The target is a hemerythrin-like domain-containing protein from Clostridium.

Target sequence: MNIDNLMREHKGIFEEINYINESINNKKFESDLLDITTHINKLAGKLKIHLSSEDKFLYPNLLNGDDNKLKNLANSYINEMGGISDTFTNYKNKFNTKSKIMSEGNEVFISETKKILVAIEKRISKEESELYKLIG

Starting binder sequence: MSLAEQLKGALAAYMREVDEGIRNQDYEAIIATALGIKRAVEENKRRAAAVSGQLSEEAKEEAVDVWTEGEHYYDSFREIYLGHLRRLQ

The two are predicted to dock like this:
Amino acid sequence: MNIDNLMREHKGIFEEINYINESINNKKFESDLLDITTHINKLAGKLKIHLSSEDKFLYPNLLNGDDNKLKNLANSYINEMGGISDTFTNYKNKFNTKSKIMSEGNEVFISETKKILVAIEKRISKEESELYKLIG
Amino acid sequence: MSLAEQLKGALAAYMREVDEGIRNQDYEAIIATALGIKRAVEENKRRAAAVSGQLSEEAKEEAVDVWTEGEHYYDSFREIYLGHLRRLQ
Repeated sequence: MNIDNLMREHKGIFEEINYINESINNKKFESDLLDITTHINKLAGKLKIHLSSEDKFLYPNLLNGDDNKLKNLANSYINEMGGISDTFTNYKNKFNTKSKIMSEGNEVFISETKKILVAIEKRISKEESELYKLIG
Repeated sequence: MSLAEQLKGALAAYMREVDEGIRNQDYEAIIATALGIKRAVEENKRRAAAVSGQLSEEAKEEAVDVWTEGEHYYDSFREIYLGHLRRLQ
């Protein structure tokens, strides 16, 4: 199975994460809120596609294969999928526009953003080192 | 049903089409769905403009939120799947 498209999807997600991290660490990020929400929404789209690529294509193909190690890994990642997908959906609904960020407050926004971006990075890095390395 | 709720419903339907395209690895179908998202957002904007004087501030803000979500889904899906198609060439 060729995972090059999935790896490129990871790269796109990391690029948005890096952009958002740089933006929220900038002392002047309030003047850039519209730009930040643009990239949060870009991250949302890229993440939706990537999680769907895994859930609708990758994991079913692994489960239908004959490698028990890959099947067990796929089941483990499927069980984690709902948690990160739900957590990000809640995050996006709170913070995907300037007015929502202002309503929640800057400190809450920065804290929750750092938490969700770390969670996404950890998931993707674990997938690359454990699952994709074995497929690829 | 509000204009924002109508668009949210359409986006949910388009997301199910995207999932089917992903299942089948049908990148052209996903790009076509992304164009449908863009058209749905544009139609919702036209309808909102026609009644803008009757919309509360909350209704206007909600509509902008859903338009923004749809526009960025379109941009992200197009970027990803045009990229995948180019690598098949």

The structures and binding effects described here may be plausible, but all are computed rather than measured.

The first design makes two swaps in the binder, Q25->E/Y73->L. In the starting design, loop residue Q25 rests against target F57, and Y73 in helix 3 covers target G45. Computed binding goes down sharply, and the binder can no longer be placed reliably on the target. A new charge beside an aromatic ring could be unfavorable, as could a shorter side chain over the glycine, but the two effects cannot be separated.

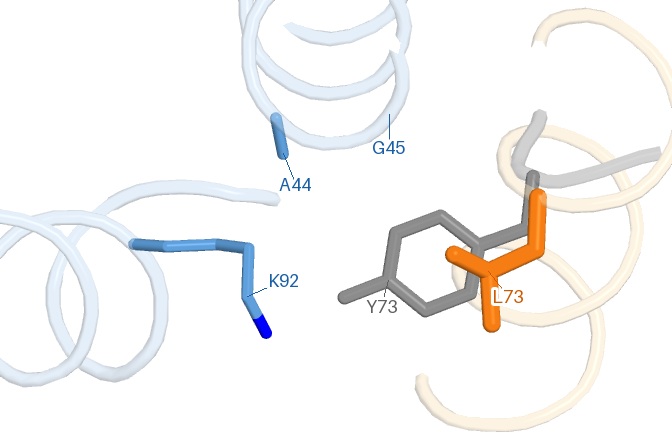
Y73->L laid onto the earlier pose near target A44, G45 and K92, with the old side chain gray, the new one orange and target residues blue. In every panel, a dashed line is a polar contact in that particular model; the text counts only contacts that most of the models share.

Again from the starting design, R23->P replaces a helix 1 arginine that lies against target K56, one positive charge close to another. Computed binding goes down. Proline still touches K56, but the binder shifts: Y73 gains target K48, while helix 3 loses contacts with target T38, K42 and G45. Proline has no backbone NH to donate within a helix, so distortion probably outweighs any relief from repulsion.

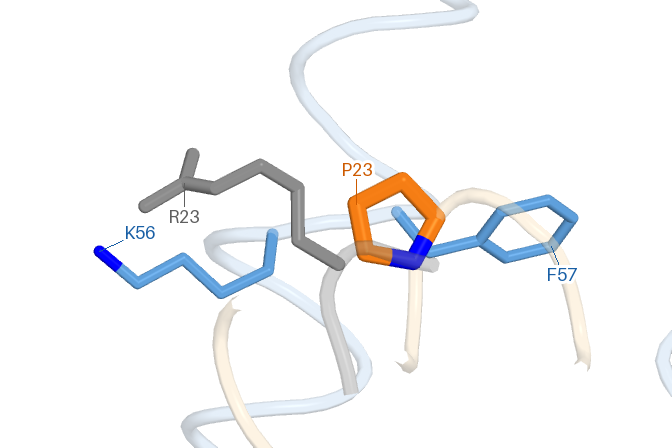
R23->P beside target K56 and F57.

The next design is I22->L/Q25->G. Binder I22, in helix 1, sits against target S52 and S53, and Q25 meets target F57. The result is a large drop in computed binding, with no dependable model of the complex. Leucine changes the shape offered to the serines, while glycine removes a side chain and may loosen the loop.

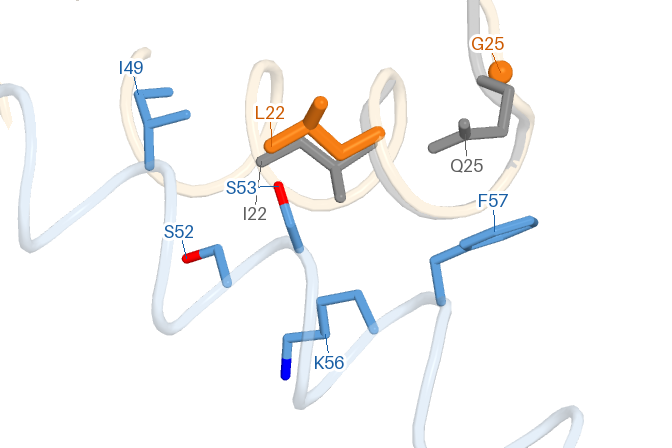
I22->L/Q25->G laid onto the earlier pose, with target I49, S52, S53, K56 and F57.

Made alone, I22->L alters the contact with target S52 and S53 and leaves the loop intact. Computed binding again falls far below that of the starting design, and the binder's placement is uncertain. This swap is therefore enough for a large loss without Q25->G. Leucine and isoleucine differ only in where they branch, which suggests that this version of the binder is sensitive to the exact fit here.

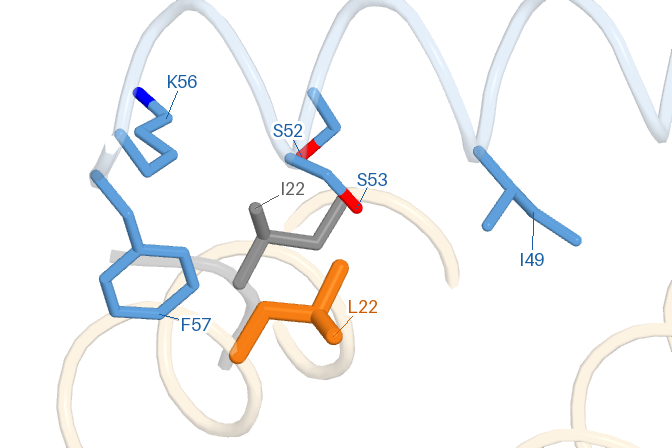
I22->L among target I49, S52, S53, K56 and F57.

Near the end of helix 3, R87->W replaces an arginine that touches target R8, another pairing of like charges. Computed binding goes down a long way, and no convincing bound arrangement emerges. The rigid indole may be hard to accommodate in this polar region, although there are no new contacts to confirm it. Removing an apparent repulsion is no guarantee of a gain.

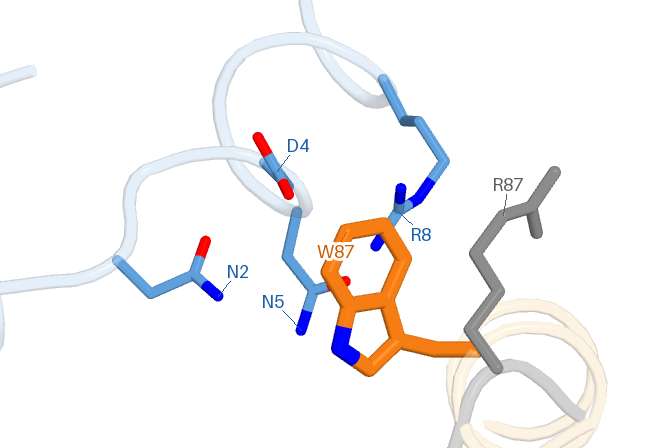
R87->W laid onto the earlier pose, near target N2, D4, N5 and R8.

F77->L changes a helix 3 residue whose ring lies across target G45 and I49. Computed binding goes up strongly, making this the best design so far. Leucine keeps only the I49 contact, and the binder settles differently. Binder M15 now also reaches I49 and binder D65 hydrogen bonds to target N41, while Y27 loses its bond to target N5 and H72 leaves target T38 and N41. A smaller aliphatic side chain probably lets the helices seat better around the target's isoleucine.

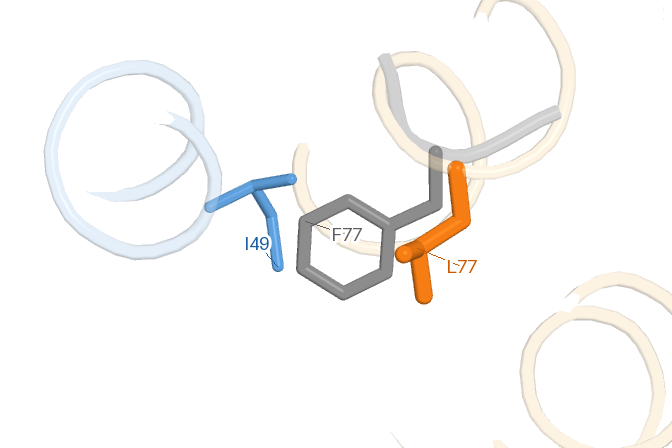
F77->L at target I49, with the old binder laid onto the new pose.

With L77 carried forward, E69->N shortens and neutralizes a helix 3 glutamate that touches target A44 and forms a salt bridge with target K92. This sends computed binding steeply down. Asparagine only grazes target N41, and binder D65 takes over the bridge to K92 while losing its packing against N41. Glutamate's reach and charge seem to provide something that the substitute bridge cannot.

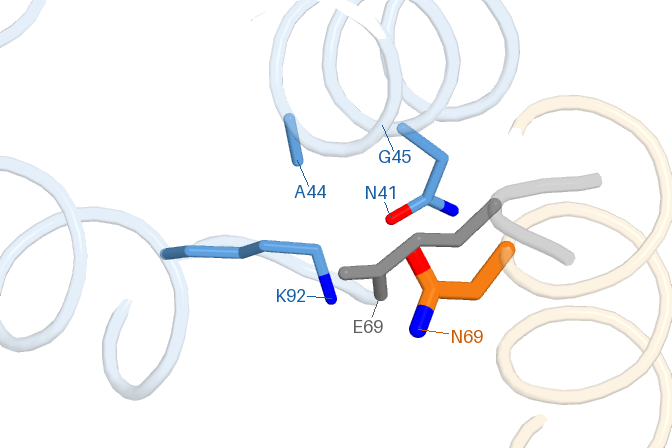
E69->N with target N41, A44, G45 and K92.

E69->Q/L77->V changes the same partner of target A44 and K92, along with the leucine on target I49. Computed binding ends up far lower. Glutamine offers K92 a hydrogen bond, binder D65 again picks up the salt bridge, and valine scarcely reaches I49. In helix 1, M15 loses target I49 and I22 loses target S53. Both the missing charge and the thinner hydrophobic packing are plausible causes.

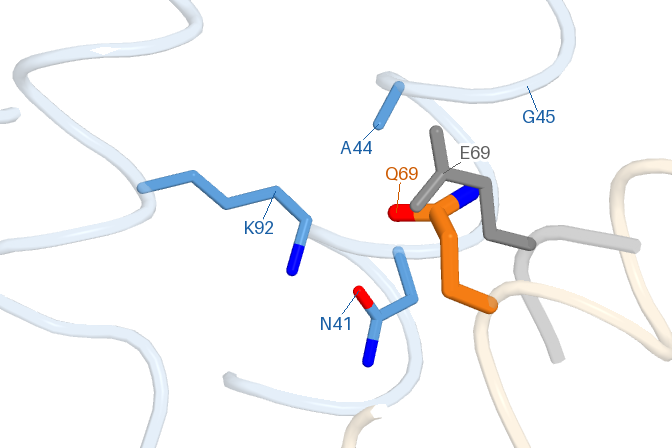
E69->Q with target N41, A44, G45 and K92.

In L77->F/G83->E, the leucine against target I49 returns to phenylalanine, and glutamate replaces a helix 3 glycine that only brushes target N5 and R8. Computed binding goes down heavily, leaving no trustworthy pose. Undoing the favorable swap at 77 probably accounts for some of the loss, and the glutamate's share is unknown.

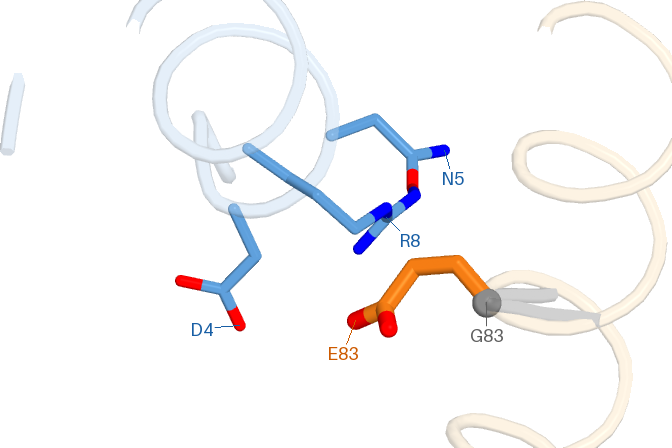
G83->E laid onto the earlier pose, near target D4, N5 and R8.

D65->A trims a helix 3 aspartate that lies against target N41 and hydrogen bonds to it. Computed binding goes up, and A65 joins L77 in the best design so far. Alanine makes only faint contact with target N41, N96 and T97, but other binder residues gain: E62 forms a salt bridge with target K100, H84 hydrogen bonds to target N5, and I22 reaches target K56. The benefit looks indirect, with a small, helix-friendly residue perhaps letting the rest of the interface settle.

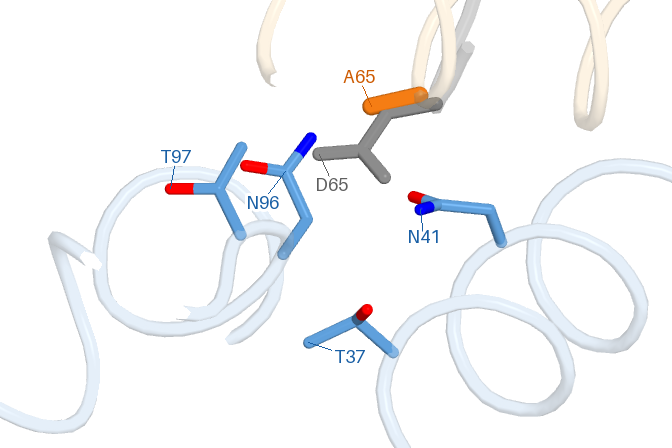
D65->A near target T37, N41, N96 and T97.

E61->Q/E69->K alters two glutamates in helix 3. E61 rests on target T97 and hydrogen bonds to both the backbone and side chain of target S99, while E69 meets target A44 and K92. A large fall in computed binding follows, and the complex cannot be modelled with confidence. Lysine at 69 would face the target's lysine, turning attraction into repulsion, though the swap at 61 may also contribute.

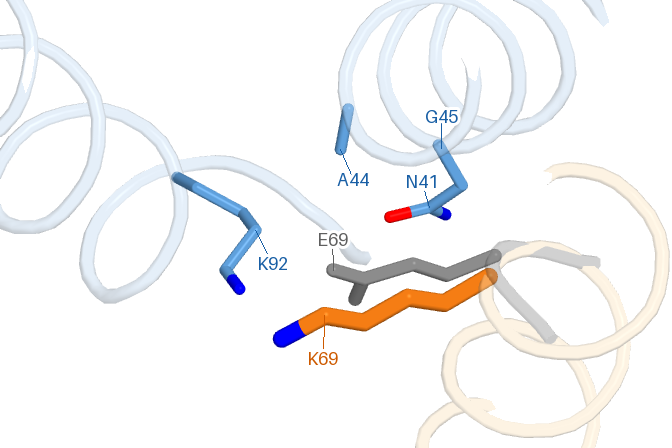
E69->K laid onto the earlier pose, with target N41, A44, G45 and K92.

A65->L enlarges the alanine that sits just within reach of target N41, N96 and T97. Computed binding goes down. Leucine merely skims target N96, T97 and K100, and the binder moves. It gains contacts with target N5, N41 and G45, but M15 loses target I49, and E61 loses target T97 and the backbone bond to target S99. The extra bulk appears to displace useful contacts while adding little of its own.

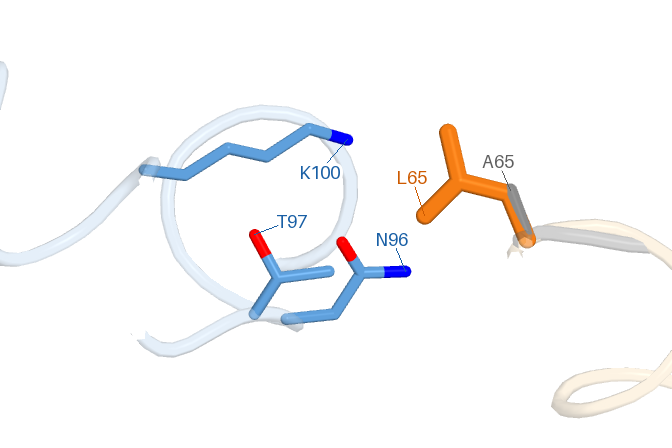
A65->L near target N96, T97 and K100, with the old binder laid onto the new pose.

Next comes E61->K/S76->H, which reverses the charge facing target T97 and S99 and enlarges a helix 3 serine next to target I49. Computed binding drops a great deal, with no reliable pose to inspect. A lysine side chain cannot accept hydrogen bonds as glutamate does, so losing the hold on S99 is a reasonable explanation, but the histidine's effect is not isolated.

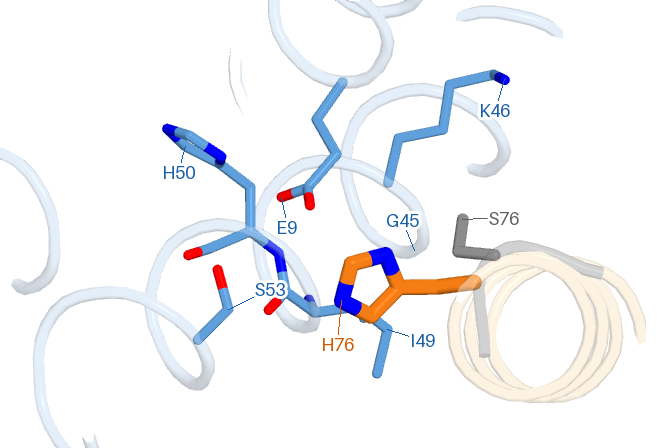
S76->H laid onto the earlier pose, among target E9, G45, K46, I49, H50 and S53.

H72->A/Y73->M removes two neighboring rings from helix 3. H72 lies against target K42 and G45, and Y73 against target G45, K48 and I49. Computed binding goes up, so both swaps enter the best design so far. The new residues keep the same partners. Binder T68 gains target T38 and E69 adds a salt bridge to target K48, although I22 loses target K56, H84 loses its bond to target N5, and R86 approaches the like charge of target R8. Slimmer side chains may fit more closely over the target's glycine, but the credit belongs to the pair.

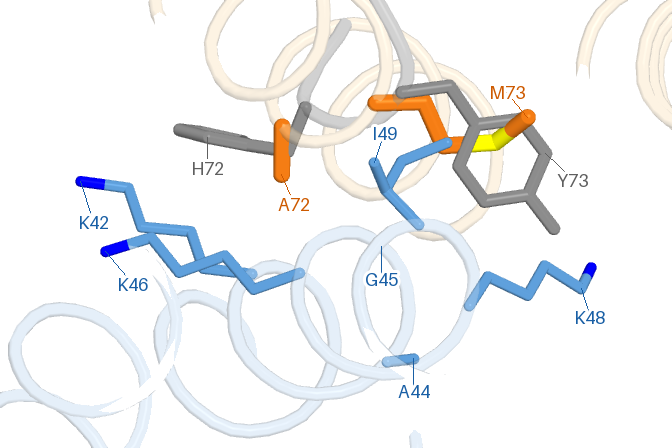
H72->A/Y73->M with target K42, A44, G45, K46, K48 and I49.

At those same positions, A72->L/M73->R replaces the alanine on target K42 and G45 and the methionine on target G45, K48 and I49. Computed binding holds about steady, and the swaps are not kept. Both residues retain their partners and leucine adds target K46, but E69 loses its bridge to target K48. Arginine's long aliphatic stem may stand in for methionine, with gains and losses roughly cancelling. Small size is evidently not a strict requirement here.

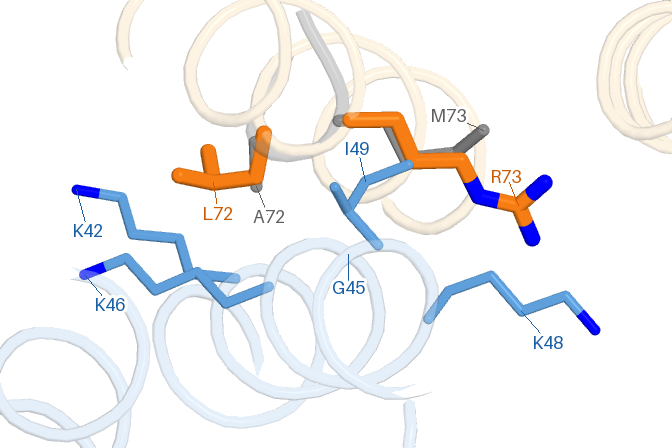
A72->L/M73->R with target K42, G45, K46, K48 and I49.

S76->W puts the largest side chain in place of the serine beside target I49. There is little change in computed binding, so serine stays. Tryptophan reaches target E9, G12, I13, K46 and I49, while binder I80 loses target N5 and R86 moves away from target R8. The contacts do not explain why so much added packing brings no gain, but they show that this design has room for bulk at 76.

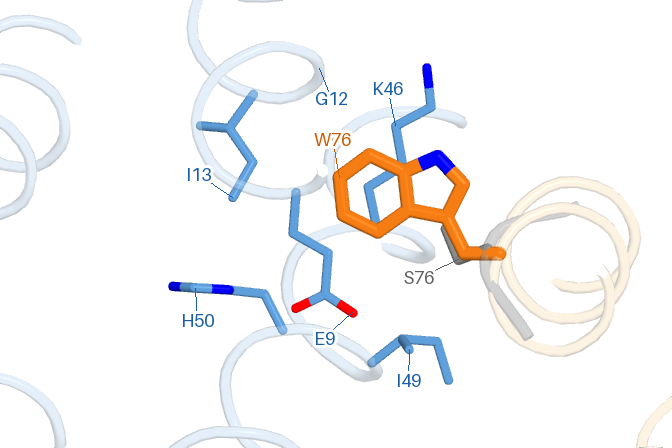
S76->W among target E9, G12, I13, K46, I49 and H50.

I22->L is now made in the best design so far, where isoleucine still meets target S52 and S53. Computed binding is essentially unchanged, and I22 is retained. Leucine touches only S52, and the backbone of binder I80 gains a hydrogen bond to target N5. The same swap was very costly in the starting design, so a better-seated helix 3 may make the fit at 22 less critical.

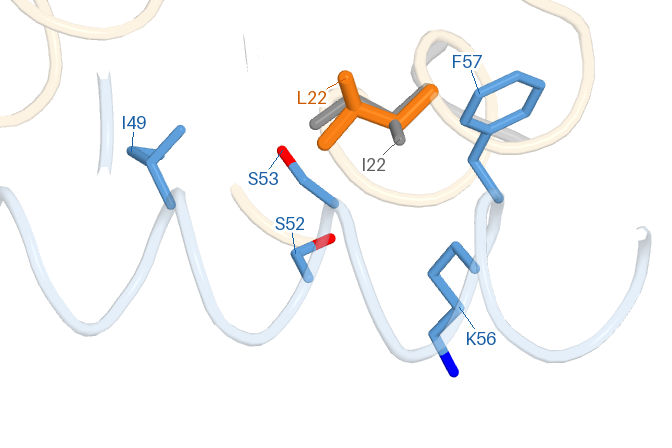
I22->L with target I49, S52, S53, K56 and F57.

E58->L changes a glutamate early in helix 3 that has only marginal contact with target S99. Computed binding stays about level, and the swap is set aside. Leucine is just as peripheral, and the I80 backbone again gains a bond to target N5. Position 58 probably lies too far toward the rim for its chemistry to matter much.

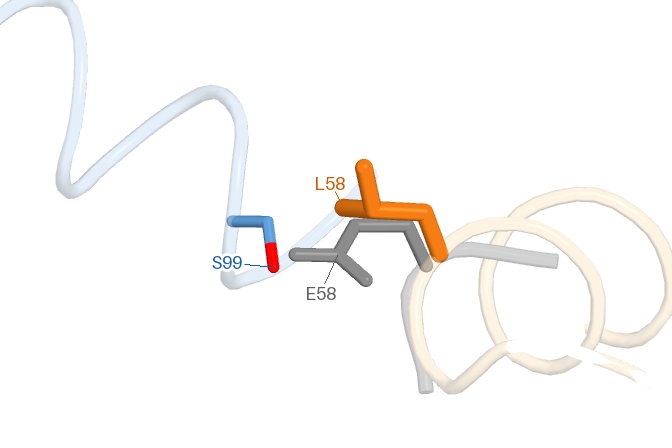
E58->L beside target S99.

The best design overall carries D65->A/H72->A/Y73->M/F77->L. Its computed binding is far above that of the starting design, and its interface is predicted with confidence.

Final binder sequence: MSLAEQLKGALAAYMREVDEGIRNQDYEAIIATALGIKRAVEENKRRAAAVSGQLSEEAKEEAVAVWTEGEAMYDSLREIYLGHLRRLQ

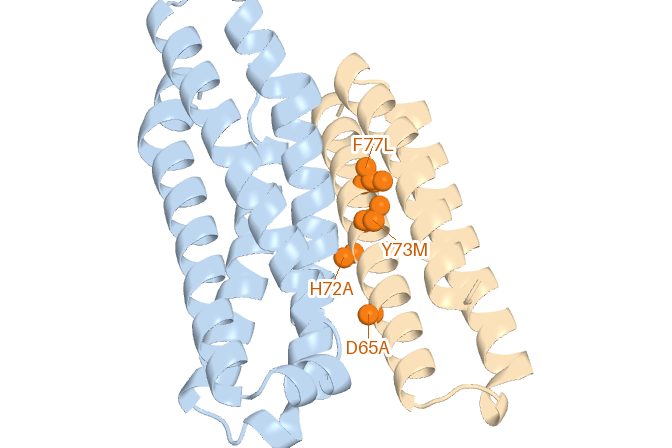
The whole final complex, with the target pale blue, the binder pale orange and the side chains that differ from the start as orange spheres.

The predictions favor a binder that lays helix 3 across target G45 and I49 with nonaromatic side chains. Leucine at binder position 77 is the clearest preference, doing far better than phenylalanine. Alanine at 72 with methionine at 73 improves on the two original rings, and leucine with arginine serves about equally well. Beside this patch, the favored design has glutamate at 69 to pair with target K48 and K92, and a small alanine at 65 rather than aspartate or leucine. It also keeps E61 bonded to target S99 and E62 paired with target K100, though neither was changed alone.

On helix 1, binder M15, V18, D19 and I22 cover the target from K48 to K56, with isoleucine the safer choice at 22. The predictions argue against asparagine at 69, and probably any loss of its negative charge, as well as proline at 23 and tryptophan at 87. They offer no reward for extra hydrophobic surface at 58 or 76.